A minibinder for a sunflower reverse transcriptase zinc-binding domain-containing protein

The target is a reverse transcriptase zinc-binding domain-containing protein from Helianthus annuus, and the sequence here may be one domain of it. Its site is built from helices and loops, and mixes aromatic and aliphatic side chains with charged ones.

Target sequence: MLNLEIESINGMSIGFSPIRRGVPFSDCLCSRCGMGAEDPDHIFIGCLWARSIWWSILVWMRISFPVDIVNINELMVYIHKQPGSSRWKRVVYTVALATIWRLWNARNEMIFNGRFIPVSSTVDLIKEDAFLWLNNRSNIKSLSWENWGMFDISCLM

Starting binder, 91 residues: MKETKESSNKKIDSILEKIAKGEGDKKELFEALKKEAKELSKLYKDDKEKQLFIKLMVIVAALGIENKDDEDLVKAFVSKLKKKKEKYLKQ

The predicted pose of the binder on its target:
């Protein structure tokens, strides 16, 4: 079971509070929702925008969305613990990884290029990335795009 | 001796290569990665964007460590991670 404590993440947010001195950290707010501090847990699972993407992806894979999880390590543990064959788990891990990278990319597009990427577009890009990854790196019969859209991975099983 | 961003990045690359090859003890690899990631974050203390990416890198690499015996999956994870590291840390 993956049970990570990332001490460096916790250490980055401590040290001082300029709020006491009247200097705001408003530029640290989430670029997607504007409502929380921009740390890994918010960027990847706490933000309502990010939660919408995970909800869509997990439902598509027929995995229940864990409403009470707001920590990225706990989310990865939850995904890791889902019952399934080793090949099913390989697919789920690939999709989870693609989700993480696309959340990061979409956040960067907004921050550095001012480009908002909608939830539906991000979900499509995740599915495309995972599809290509699975077809390029596995010694398995080709997965059709039509079956992938329905999360029919019987050909990989 | 003064750590440089280049030296710290090379140490992380070495750990990622061991993960991709399925070599080494899982616990030792993870602890080494956390240590080197913490040092790299200090070298980027004025750059919150790179610090956030380093935290992401540790999360992704931990997935690779937990799946160390599935060589094809781990190689794919590490390859993707190294490309992203080059994009976001080396400019």
């Amino acid at each position: 079971m993956l049970n990570l404590e990332i001490e460096s993440i916790n250490g980055m947010s401590i040290g001082f509070s300029p709020i006491r001195r009247g200097v705001p950290f408003s530029d640290c707010l989430c670029s997607r929702c504007g409502m929380g501090a921009e740390d890994p847990d918010h960027i990847f699972i706490g933000c309502l925008w990010a939660r919408s993407i995970w909800w869509s992806i997990l439902v598509w894979m027929r995995i229940s969305f864990p409403v009470d999880i707001v920590n990225i390590n706990e989310l990865m543990v939850y995904i890791h613990k889902q019952p399934g064959s080793s090949r099913w788990k390989r697919v789920v891990y690939t999709v989870a990884l693609a989700t993480i990278w696309r959340l990061w990319n979409a956040r960067n597009e907004m921050i550095f290029n001012g480009r908002f990427i909608p939830v539906s577009s991000t979900v499509d890009l995740i599915k495309e990335d995972a599809f290509l990854w699975l077809n390029n790196r596995s010694n398995i019969k080709s997965l059709s795009w039509e079956n992938w859209g329905m999360f029919d991975i019987s050909c990989l099983m | 001796m003064k750590e440089t961003k280049e030296s710290s990045n090379k140490k992380i690359d070495s750990i990622l290569e061991k993960i991709a090859k399925g070599e080494g003890d899982k616990k030792e690899l993870f602890e080494a990665l956390k240590k080197e990631a913490k040092e790299l974050s200090k070298l980027y203390k004025d750059d919150k964007e790179k610090q956030l990416f380093i935290k992401l890198m540790v999360i992704v690499a931990a997935l690779g460590i937990e799946n160390k015996d599935d060589e094809d999956l781990v190689k794919a994870f590490v390859s993707k991670l190294k490309k992203k590291k080059e994009k976001y840390l080396k400019q």

The binder initially meets the site through helices 3 and 4 and the loop between them. All structures and outcomes here are computed predictions, not lab results. Each candidate is made from the current lead, the best design so far, and compared with it.

The L81Y variant is predicted to be a weaker binder than the starting design. In binder helix 4, L81 rests against target W101, and with tyrosine there the binder cannot be placed with confidence. The larger, more polar ring may fit poorly beside the tryptophan. L81 stays.

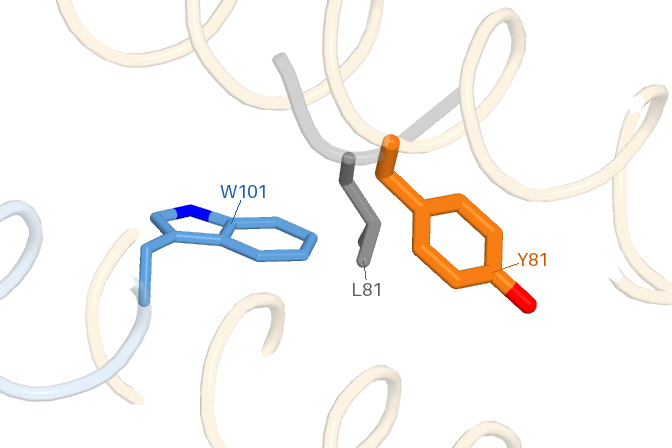
Binder L81Y beside target W101, with the old side chain in gray, the new one in orange and target residues in blue. Only one of the repeated predictions is pictured each time, with dashes for its possible hydrogen bonds; the text counts only contacts that most of the models share.

For the binder in complex with the target, D70F is predicted to be an affinity-reducing change. D70, in the binder's loop, forms a salt bridge with target R90. Phenylalanine cannot pair with that charge, which may be why this candidate has no reliable bound arrangement. It is set aside.

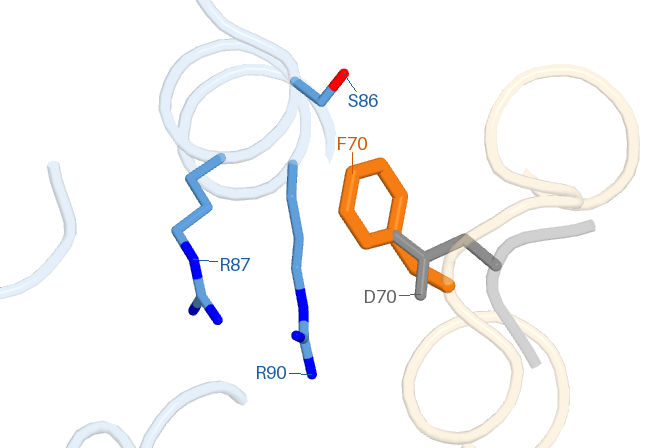
Binder D70F with target S86, R87 and R90.

Should K84Y be made, recognition of the target is expected to continue about unaltered. Lysine and tyrosine at this helix 4 position both lie against target W101, suggesting that either a hydrocarbon stem or a ring can cover it. Binder L63 gains contact with target L97, without evident benefit. The current lead keeps K84.

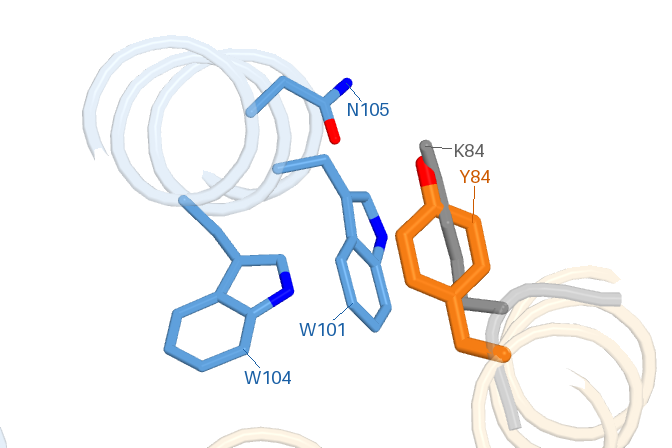
Binder K84Y with target W101, W104 and N105.

As a result of D70T, predicted affinity toward the target is reduced. Threonine is small and polar but cannot reproduce the salt bridge to target R90, and the modelled complex becomes uncertain. Taken with the phenylalanine result, this points to lost charge more than added bulk. D70 is retained.

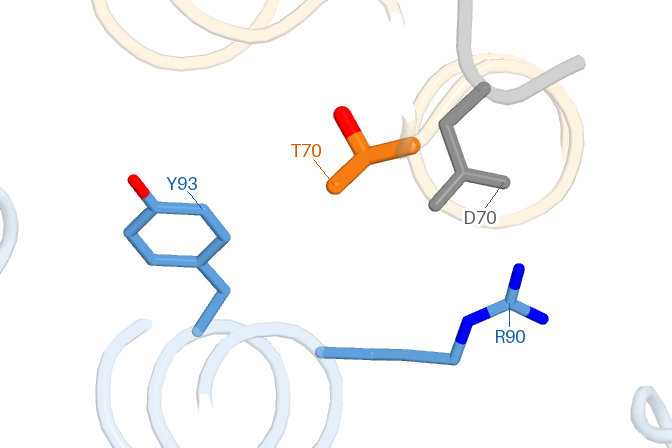
Binder D70T, laid onto the earlier design's pose, with target R90 and Y93.

The L52V variant is modelled as a weaker binder than the current lead. From binder helix 3, L52 nestles among target E38, D39, P40, I43 and W104. Valine yields no trustworthy placement, perhaps because it is too short for this space and less suited to a helix. Leucine remains.

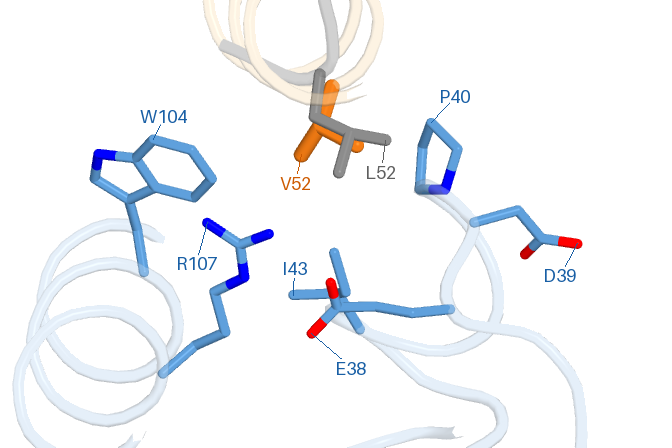
Binder L52V with target E38, D39, P40, I43, W104 and R107.

In the computed complex, V60S is an affinity-enhancing change. V60 in binder helix 3 touches target L97 and W101, whereas serine stays against W101 and hydrogen-bonds to it. The binder also shifts: its K38, L63 and E66 pick up target M12, L97 and Y93 respectively, while its N67 leaves target Y93 and its K80 leaves target W101. A polar partner for the tryptophan's ring NH plausibly helps, though the shift may contribute too. This candidate becomes the current lead.

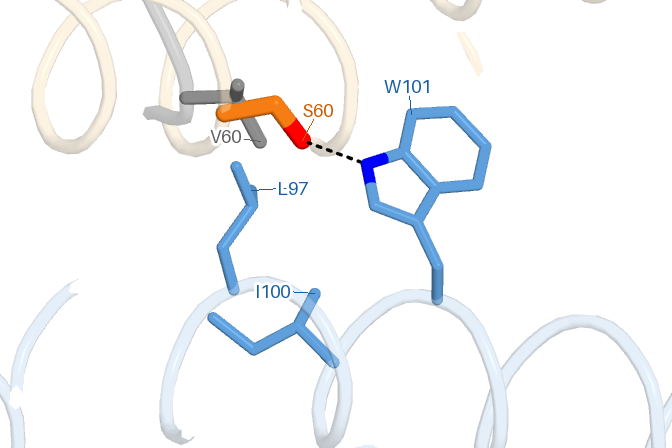
Binder V60S with target L97, I100 and W101.

Should F53K be made, recognition of the target is predicted to deteriorate sharply. F53, on binder helix 3, lies against target W101 and W104, and the lysine variant finds no convincing docked position. Trading an aromatic ring for a flexible, charged chain probably spoils the packing against these tryptophans. The replacement is dropped.

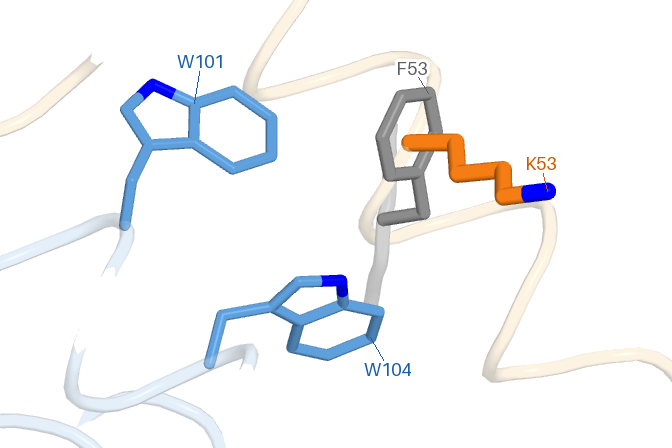
Binder F53K, laid onto the earlier design's pose, with target W101 and W104.

As a result of D70I, much of the predicted affinity is lost. In the current lead, the loop aspartate forms salt bridges with target R90 and R137. Isoleucine offers neither arginine a countercharge, and the binder's placement is again uncertain, strengthening the inference that the charge matters. D70 stays.

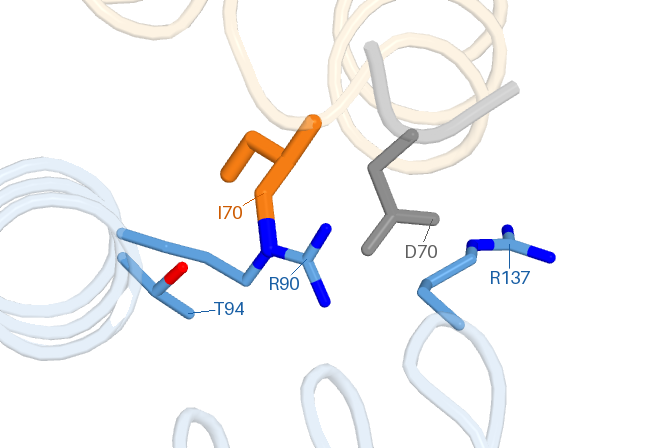
Binder D70I with target R90, T94 and R137.

The F77N variant is expected to bind more weakly than the current lead. F77 in binder helix 4 spans target T94, L97 and W133, while asparagine reaches only W133. Packing is also lost between binder E66 and target Y93, and between binder D70 and target R137. A short polar amide seems a poor cover for this largely hydrophobic patch, and it is not kept.

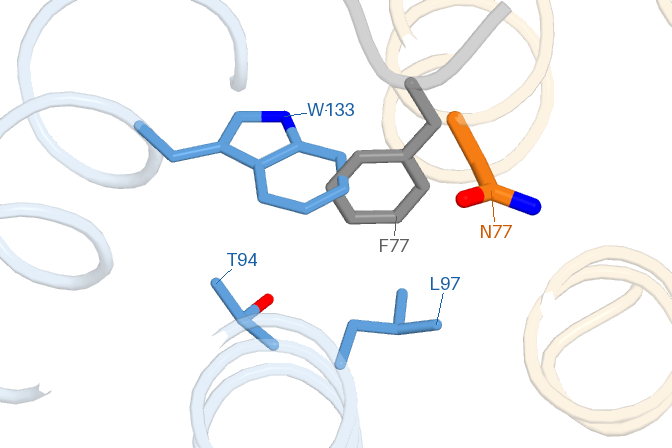
Binder F77N with target T94, L97 and W133.

For the modelled complex, K55A is a strongly affinity-enhancing change. K55 in binder helix 3 lies among target I9, I14 and P40; alanine sits against target F16 and P40. Binder I59 gains target F44, while binder F77 loses target T94. The likely benefit is the removal of a long, positively charged chain from nonpolar surroundings. K55A joins V60S in the current lead.

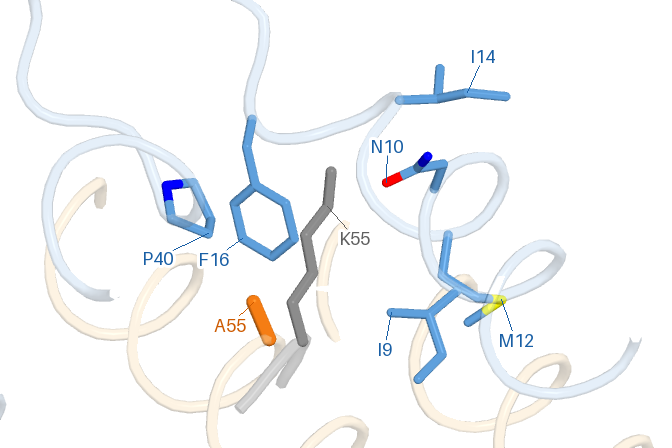
Binder K55A with target I9, N10, M12, I14, F16 and P40.

Should Q51R be made, recognition of the target is predicted to improve. Q51 in binder helix 3 touches target F16, but arginine has no lasting partner on the target. The binder repositions, with its K80 regaining target W101 and its K34 and K38 parting from target S8 and M12. These contacts do not clearly explain the gain. Q51R is carried forward.

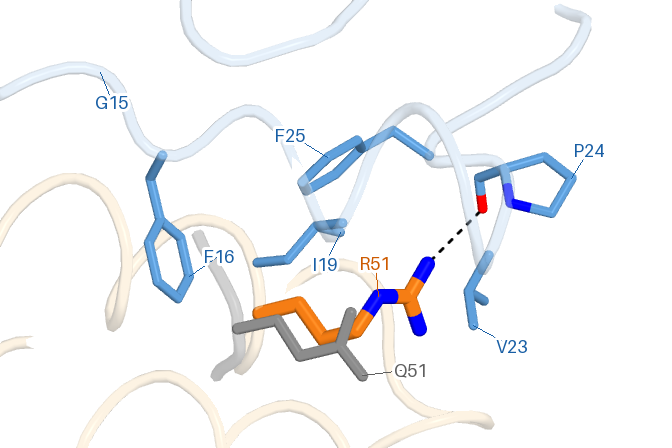
Binder Q51R with target G15, F16, I19, V23, P24 and F25.

As a result of G64I, computed affinity toward the target is gained. G64 in binder helix 3 makes no consistent contact, whereas isoleucine reaches target L97. Binder V58 also meets target I9, although binder F53 and L56 lose target W101 and binder L73 loses target W133. Isoleucine probably fills unused hydrophobic space, and replacing glycine may steady the helix. The current lead takes on G64I.

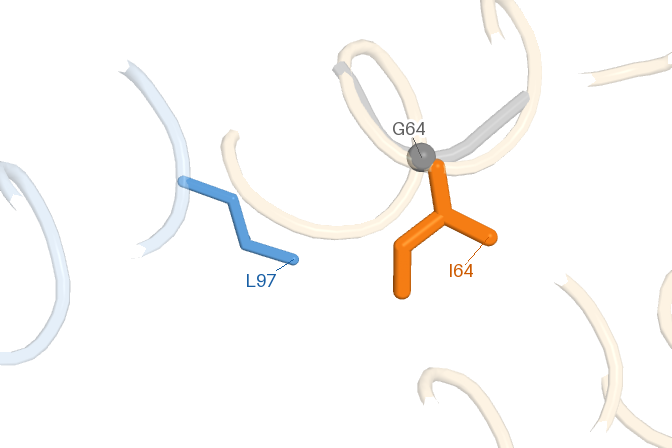
Binder G64I beside target L97, with the old binder laid onto the new pose.

The A62N variant is about the same as the current lead in predicted binding. A62 in binder helix 3 touches target L2; asparagine instead meets target L4 and hydrogen-bonds to target H80. Binder K48 adds a hydrogen bond to the backbone of target E38. The new bonds may only repay the cost of taking polar groups out of water. A62 is kept.

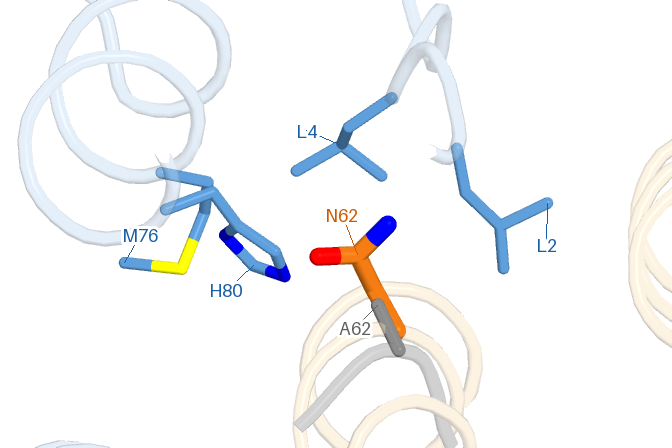
Binder A62N with target L2, L4, M76 and H80.

In the predicted complex, F77L is a roughly affinity-neutral change. Leucine holds on to target L97 and W133 but gives up T94. Elsewhere, binder K38 forms a salt bridge with target E5, binder K48 bonds to the backbone of target E38, and binder I54 meets target I9. Binder D70 loses its salt bridge to target R90, a loss the gains may offset. Set beside asparagine, leucine suggests that position 77 needs hydrophobic bulk more than a ring. The current lead keeps F77.

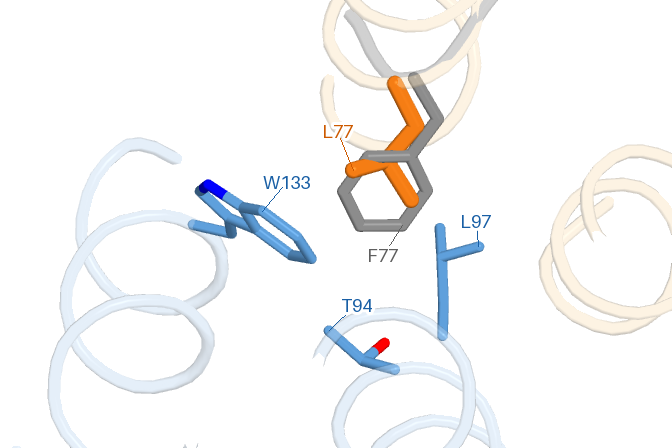
Binder F77L with target T94, L97 and W133.

Should A55D be made, recognition of the target is expected to stay much the same. Aspartate rests on target P40 as alanine does, and binder K48 gains a hydrogen bond to the backbone of target E38. Since a short acid is tolerated, lysine's drawback is probably its length or its positive charge. A55 remains.

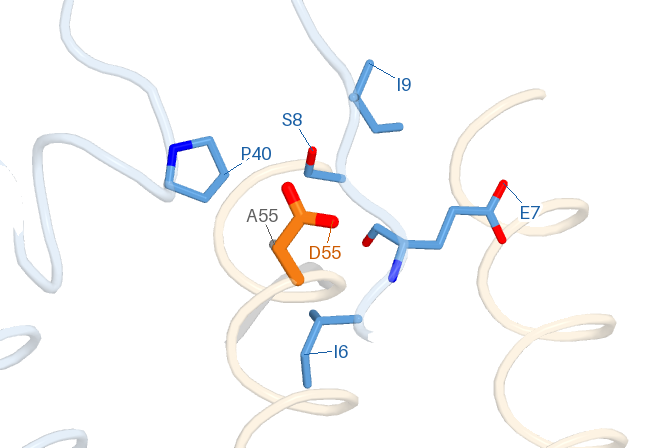
Binder A55D with target I6, E7, S8, I9 and P40.

The best design overall is Q51R+K55A+V60S+G64I. It is predicted to bind far better than the starting design, and its interface is modelled with confidence.

Final binder: MKETKESSNKKIDSILEKIAKGEGDKKELFEALKKEAKELSKLYKDDKEKRLFIALMVISAALIIENKDDEDLVKAFVSKLKKKKEKYLKQ

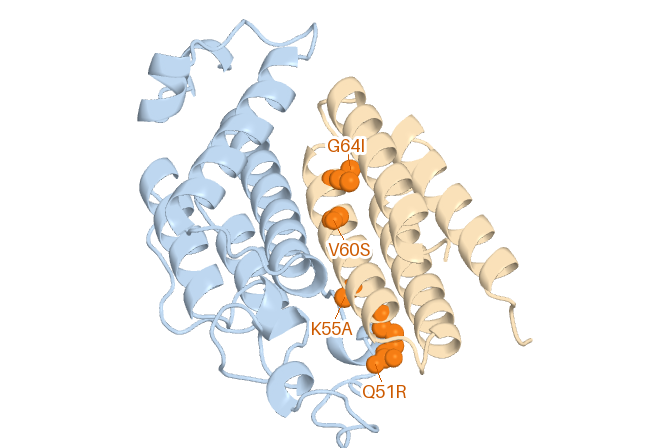
The whole final complex, with the target in pale blue, the binder in pale orange and the side chains of Q51R+K55A+V60S+G64I as orange spheres.

For this target, the predictions favor a mostly hydrophobic face on binder helices 3 and 4. Binder L52, F53, L56 and Y88 gather around target W104, binder I59 covers target F44 and I72, and binder L63, I64 and F77 surround target L97. Binder position 77 suits phenylalanine or leucine, and 64 does better with isoleucine than glycine. Beside target W101, the preferred binder residues are a small hydrogen-bonding serine at 60 and leucine at 81, with lysine or tyrosine at 84. The predictions also favor a short side chain at binder position 55, aspartate at 70 near target R90, and, for unclear reasons, arginine at 51. On the same evidence, a binder should avoid uncharged replacements at 70, lysine at 53 or 55, the shorter valine at 52, polar asparagine at 77 and the bulkier tyrosine at 81.